# A minibinder against an archaeal URO-D domain protein

The target was a uroporphyrinogen decarboxylase (URO-D) domain-containing protein from Archaea.

Target sequence: MTSRGGVGVLHICGNVQKILKEMAEVGFDALSIEEKVDVAAAKAVIGPRPALVGNISAAKTLFLGKPEQVREEAKRAIAAGINVLAPGCGIAPRTPLENIRALVDAST

Starting binder: GSHYRGRRYQSKHISARIEPEPDPRTGREIFVVYLRRRAPSGQPVLIELTAPTPAEAERQFRVLTRQ

Structure prediction before any mutation:
Amino acid sequence: MTSRGGVGVLHICGNVQKILKEMAEVGFDALSIEEKVDVAAAKAVIGPRPALVGNISAAKTLFLGKPEQVREEAKRAIAAGINVLAPGCGIAPRTPLENIRALVDAST
Amino acid sequence: GSHYRGRRYQSKHISARIEPEPDPRTGREIFVVYLRRRAPSGQPVLIELTAPTPAEAERQFRVLTRQ
């Protein structure tokens, strides 16, 4: 569990699809989720609150992938209802800068 | 001594900053890059990245804010 600027954010690694409603009922302002979580299904279960943070694969996509894979995954996450684009669980040092740029490009 | 205090950038389309924050898992200092980008539809896009050092955070920041 983390707190950022007075905002309660819960992060749980792994596929937490089954317990999303219970996590949301605790009262956190945001939930940080991994790439394994189906964003659209999660949003349908929890509604407009808490905000969803994630769910871009840090290793497979951001570190090892190519810019077009990053853009595609990011656009899908946004369309599915992600509120804050972020790596799902930890970012590798030296993630290619072109892949970091692709996150911004996905928002256009 | 001195220490990294973060960084901010503001333009018509982008608001970005770097904040030094404790890593909630380890307690070590990490650097979080926050970006808010205005989309053509008017709906904002929010991005958060972390880095282990100020130098890496600055590299990410420059790429995210480059026109």
């Amino acid at each position: 569990m983390t707190s950022r600027g007075g905002v309660g954010v819960l992060h749980i690694c792994g596929n937490v699809q089954k317990i999303l409603k219970e996590m949301a009922e605790v009262g956190f302002d945001a939930l940080s989720i991994e790439e394994k979580v189906d964003v659209a299904a999660a949003k349908a279960v929890i509604g407009p609150r808490p905000a969803l943070v994630g769910n871009i694969s840090a290793a497979k996509t951001l570190f090892l992938g190519k810019p077009e894979q990053v853009r595609e995954e990011a656009k899908r996450a946004i369309a599915a209802g992600i509120n804050v684009l972020a790596p799902g669980c930890g970012i590798a040092p030296r993630t290619p800068l072109e892949n970091i740029r692709a996150l911004v490009d996905a928002s256009t | 001594g001195s220490h990294y205090r973060g960084r901010r950038y503001q333009s018509k389309h982008i608001s970005a900053r770097i904040e030094p924050e404790p890593d909630p898992r380890t307690g070590r200092e990490i650097f979080v890059v926050y970006l808010r980008r205005r989309a053509p539809s008017g709906q904002p896009v929010l991005i958060e990245l972390t880095a282990p050092t100020p130098a890496e955070a600055e590299r990410q920041f420059r790429v995210l804010t480059r026109q």

All structures and effects on binding described here were computational predictions, not measurements.

## Strand 4 and the neighboring strands

The first mutant, I47M, was predicted to come out behind the starting design, which served as the initial baseline. In the binder's fourth strand, I47 had rested against the target's L85, L103 and V104, whereas with methionine the complex could not be placed reliably. Both residues are hydrophobic, so the site probably needed isoleucine's compact, branched shape.

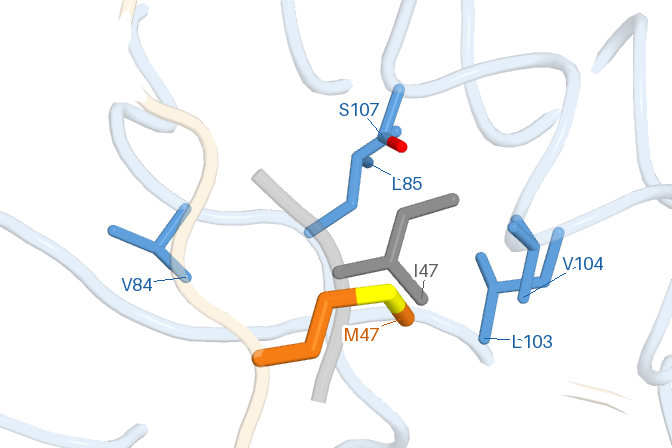
I47M, with the old side chain in gray, the new one in orange, and target residues V84, L85, L103, V104 and S107 in blue. The close-ups each come from a single predicted structure, whose polar contacts are dashed; the text goes by what most predictions agree on, which may be fewer bonds.

Placed in the baseline, P22R left predicted binding about where it was. Neither proline nor arginine at this strand 2 position made a lasting contact with the target, and the proline stayed.

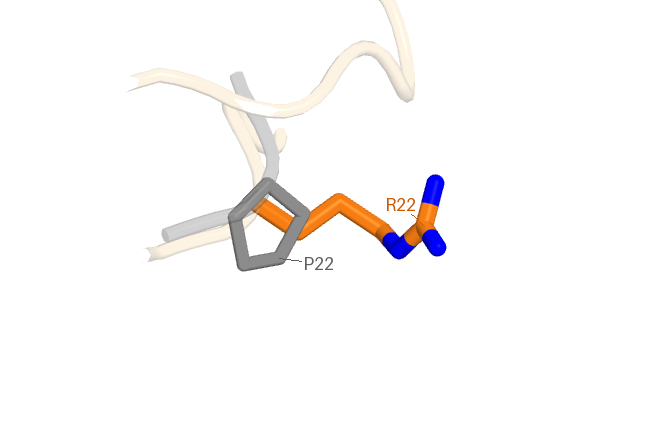
P22R, with no target residue near enough to draw.

The A39I mutant was expected to keep roughly the baseline's affinity. In strand 3, alanine only grazed the target's S107, and the larger isoleucine found nothing more to hold, so it was not retained.

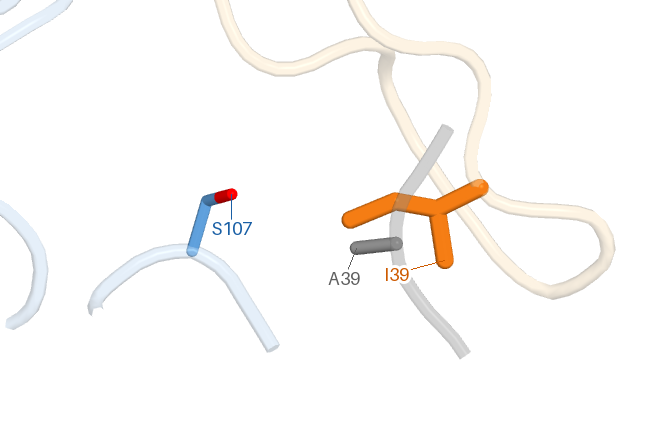
A39I beside the target's S107.

R37H, also in strand 3, raised predicted affinity greatly. Arginine had lain against the target's V104 and T108. Histidine kept the V104 contact and added a hydrogen bond to that residue's backbone, and the whole binder shifted. Its L35 reached the target's V104, Q43 hydrogen-bonded through backbone to S107, and P44 met V84. In exchange, the binder's V45 left S107, I47 left L85, and E48 gave up its backbone pairing with L85. The shorter side chain may have let the sheet settle more snugly against the target helix. This mutant became the baseline.

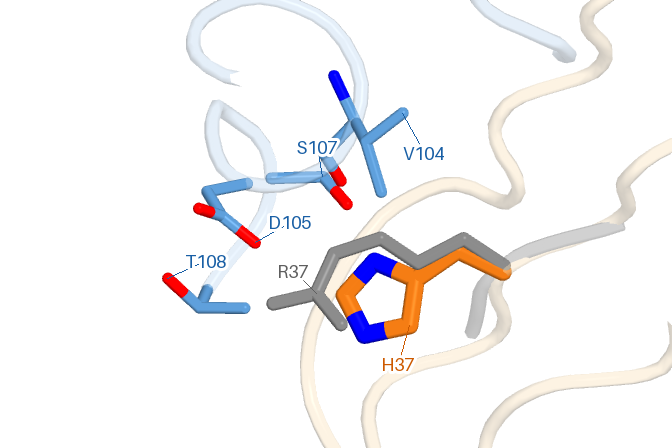
R37H near the target's V104, D105, S107 and T108, with the old binder laid onto the new pose.

## Along the edge strand

The I47L mutant was a worse binder than this baseline in the prediction. In the shifted pose, isoleucine touched the target's I100, L103 and V104, while leucine held only I100 of these and reached P87. The binder's H37 traded its V104 hydrogen bond for one to S107, and new contacts from its R66 to the target's R101 and D105 did not compensate. Merely moving the side chain's branch point seemed to spoil the fit.

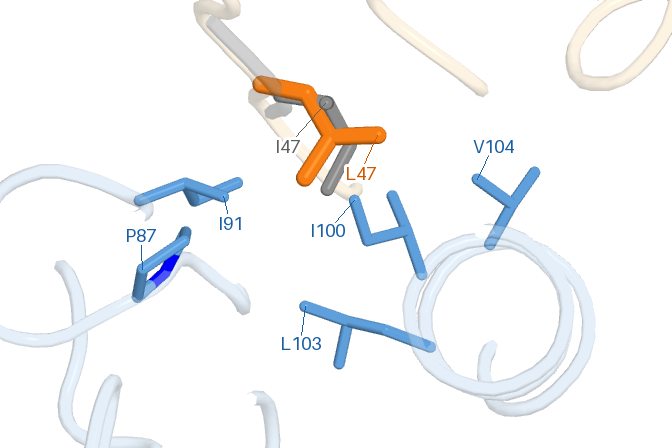
I47L among the target's P87, I91, I100, L103 and V104.

After L46I, the binder showed near parity with the baseline in computed affinity. Both side chains lay on the target's V84, and the backbone hydrogen bond to L85 survived. This position apparently cared less about shape than its neighbor, and leucine was kept.

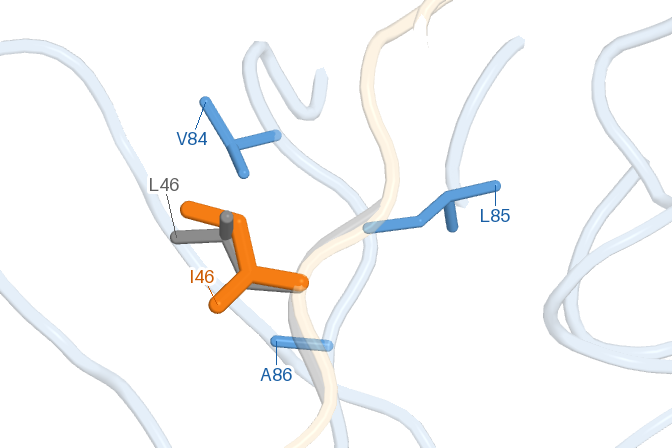
L46I alongside the target's V84, L85 and A86.

E48D was likewise predicted to finish about level with the baseline. Glutamate had formed a salt bridge with the target's R4, which the shorter aspartate lost, only brushing I91. The binder's I47 also slipped off the target's V104, while R66 gained contact with R101. The salt bridge seemed to contribute little, as is common for exposed ion pairs, but E48 remained.

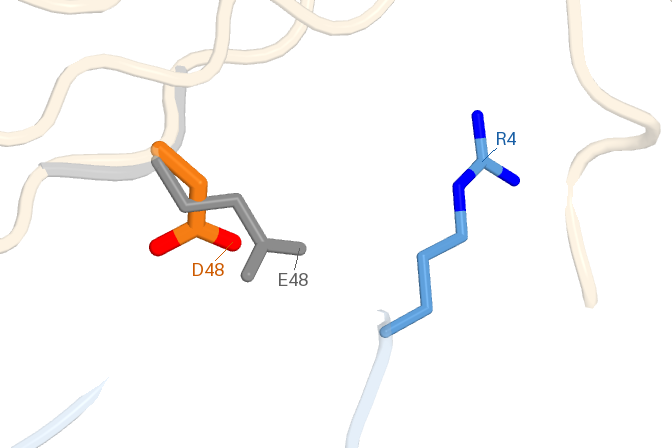
E48D and the target's R4.

Introducing I47D shifted predicted binding sharply for the worse. Where isoleucine had nestled against the target's I100, L103 and V104, aspartate yielded no dependable binding arrangement. Burying a carboxylate among these hydrocarbon side chains would strip it of water without supplying a partner.

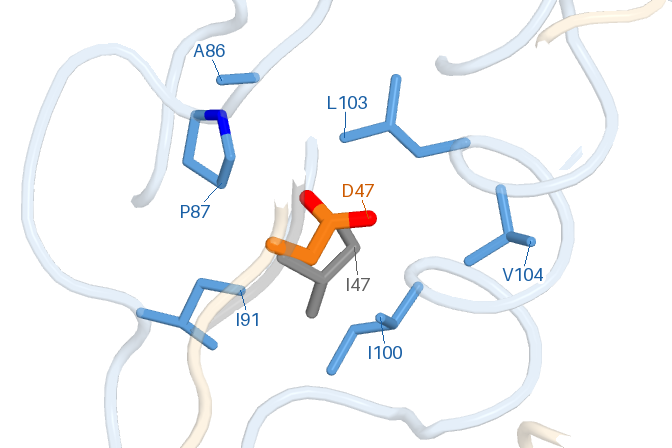
I47D laid onto the earlier design's pose, near the target's P87, I100, L103 and V104.

The V45A mutant was expected to lose a great deal of affinity. Valine had spanned the target's L85, L103 and V104, but alanine reached only L85. New contacts from the binder's H37 to the target's S107 and from R66 to R101 did not rescue it. Removing two methyl groups probably left a gap in the core of the interface, and alanine is also a poorer strand former.

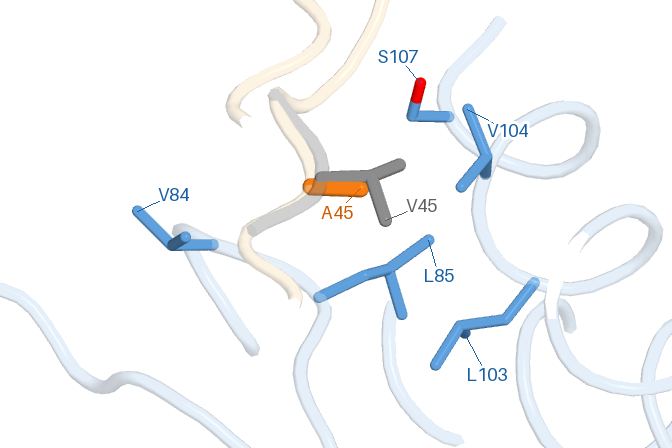
V45A facing the target's V84, L85, L103, V104 and S107.

Relative to the baseline, I47Q lowered computed affinity severely. Isoleucine's contacts with the target's I100, L103 and V104 again gave way to a complex with no trustworthy pose. A neutral amide thus fared as badly as a charge. Together with the milder losses for methionine and leucine, this suggested that the site needed hydrophobicity first and the right shape second.

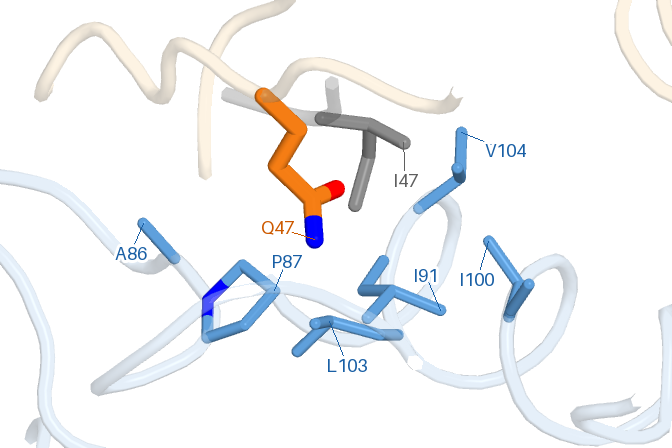
I47Q laid onto the earlier design's pose, near the target's P87, I100, L103 and V104.

The P44E mutant was predicted to be a better binder than the baseline. Glutamate kept both of proline's interactions, the packing on the target's V84 and the backbone hydrogen bond with L85, so the changes lay nearby. The binder's Q43 gained a hydrogen bond to the backbone of the target's N83 and now packed against S107 in place of their backbone hydrogen bond. Meanwhile, H37 lost its hydrogen bond to the target's V104, and V45 lost touch with the same residue. Removing proline's ring may have relaxed the strand and repositioned Q43, and no contact pointed to a role for the charge. P44E joined R37H in the baseline.

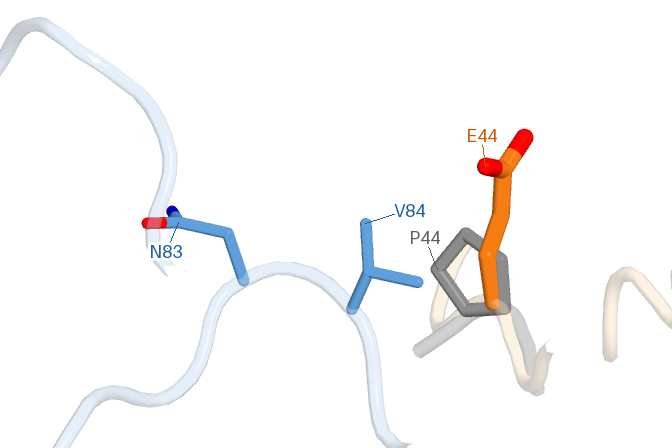
P44E next to the target's N83 and V84.

## The binder's periphery and the strand pairing

With R25E, modelled affinity stayed essentially at parity. This loop position had no consistent target contact with either charge. Although the binder's V45 regained the target's V104, the substitution was not carried forward.

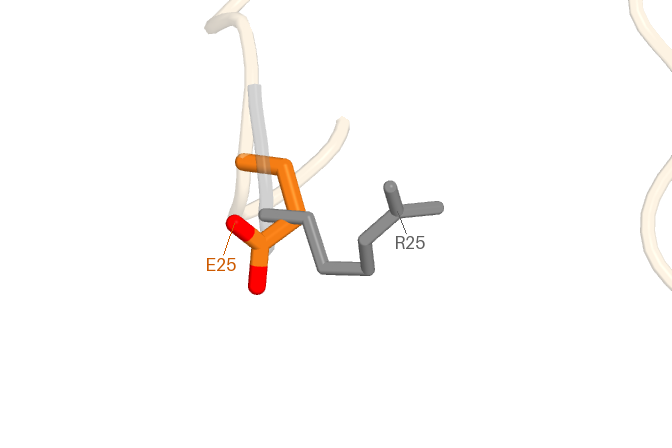
R25E, with no target residue within drawing range.

I30R, too, was predicted to come out about even with the baseline. Neither side chain at this strand 3 position engaged the target steadily, so the added charge presumably had nothing to act on, and isoleucine stayed.

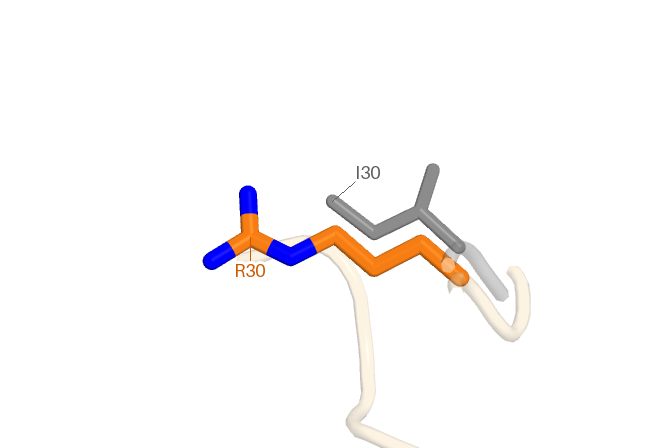
I30R, too far from the target for any of its residues to be drawn.

Placed in the baseline, L46N shifted predicted binding unfavorably. Asparagine still touched the target's V84 and paired with the L85 backbone. Farther off, the binder's R66 exchanged a backbone hydrogen bond to the target's R101 for packing there and a salt bridge with D105. These contacts did not readily explain the loss. Since isoleucine had been tolerated, the position probably preferred a nonpolar, strand-favoring residue over V84.

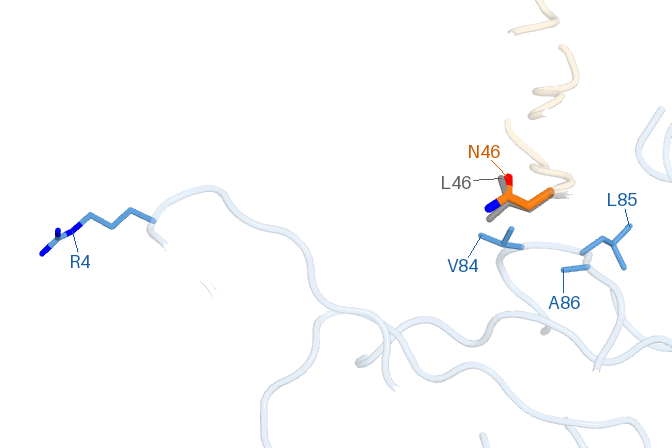
L46N with the target's R4, V84, L85 and A86.

## The binder's helix

The T65D mutant was expected to lose affinity heavily. Threonine had only skimmed the target's R101, and aspartate formed no stable contact, despite its complementary charge. The binder's L64 gained packing on R101, but L35 and I47 both lost the target's V104, and I47 also lost a contact it had by then made with P87. So marginal a position hardly explained a drop of this size directly. Aspartate is unfavorable near the C-terminal end of a helix and may have disturbed how the binder sat.

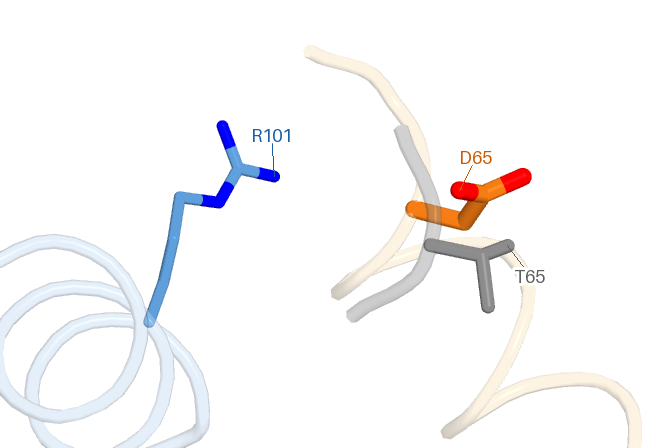
T65D near the target's R101.

L64D also took predicted affinity far below the baseline. Leucine had covered the target's I100 and made a backbone hydrogen bond to R101, but with aspartate no credible pose emerged. The likely cost was a charge pressed against a hydrophobic patch, perhaps compounded by a weaker helix.

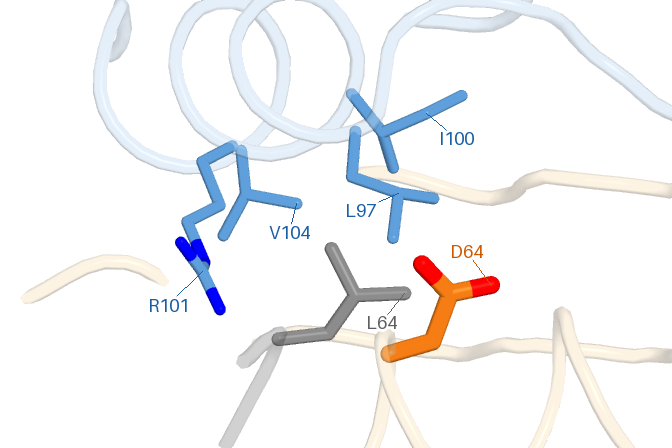
L64D facing the target's L97, I100, R101 and V104.

## The two ends of strand 4

The Q43K mutant was modelled as a worse binder than the baseline. Glutamine had packed against the target's I78 and S107 while hydrogen-bonding to the N83 backbone. Lysine lacked that bond and only brushed the other two residues. The binder's I47 also lost the target's P87 and V63 its backbone hydrogen bond to R101, although V45 recovered V104. The neutral amide seemed better suited to this niche than a long, charged side chain.

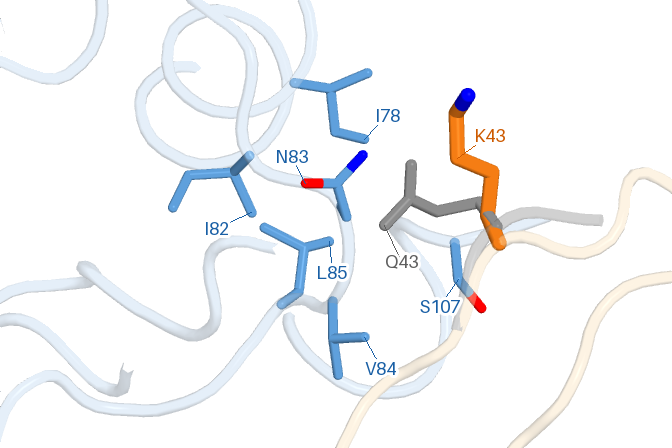
Q43K among the target's I78, N83, V84, L85 and S107.

After L49H, the binder showed a predicted gain in affinity over the baseline. Leucine had contacted the target's I91 and I100, and histidine kept both while adding P93. The binder's V45 also regained the target's V104, and L64 packed against R101. A flat ring often sits well against proline, and histidine's polar edges may have suited the rim of the patch. L49H was carried into the baseline.

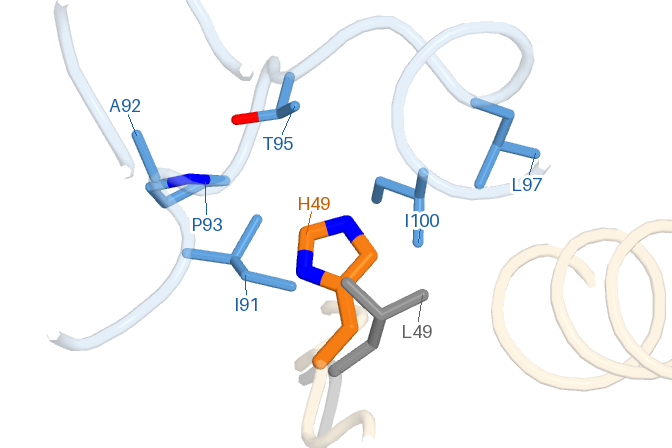
L49H beside the target's I91, A92, P93, L97 and I100.

Q43D was predicted to fall behind that baseline. Aspartate retained the contact with the target's S107 but lost I78 and the hydrogen bond to the N83 backbone. The binder's H37 recovered its hydrogen bond to the target's V104, without offsetting the loss. With both charged replacements faring worse, glutamine's combination of reach and a neutral hydrogen-bonding tip appeared to be what mattered.

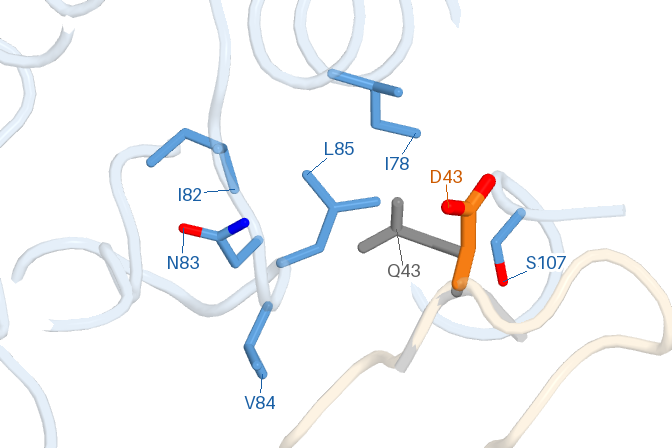
Q43D among the target's I78, N83, V84, L85 and S107.

## The interface as a whole

The best design carried R37H, P44E and L49H. It was predicted to bind far better than the start, with a confidently modelled interface.

Final binder: GSHYRGRRYQSKHISARIEPEPDPRTGREIFVVYLRHRAPSGQEVLIEHTAPTPAEAERQFRVLTRQ

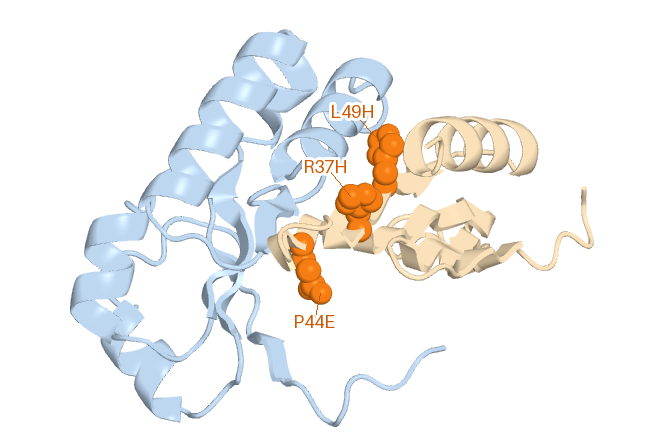
The final complex, with the target in pale blue, the binder in pale orange, and side chains that differ from the start as orange spheres.

The predictions favored a binder strand paired with the target's backbone at L85, with hydrophobic side chains covering L85, P87, I100, L103 and V104. The binder's V45 and I47 carried this core: position 45 needed more bulk than alanine, and position 47 preferred isoleucine to every alternative tried. Position 46 accepted leucine or isoleucine over the target's V84, while L64 in the binder's helix supplied hydrophobic cover for I100.

Around that core, the predictions favored histidine over arginine at binder position 37, against the target's V104, and histidine at 49, toward P93. They also favored glutamine at 43 for the N83 backbone, and glutamate over proline at 44. The substitutions tried at binder positions 22, 25, 30, 39 and 48 made little difference. The changes to avoid were polar residues at 46 and 47, charge at 43, a smaller side chain at 45, and aspartate at 64 or 65, even with the target's R101 close by.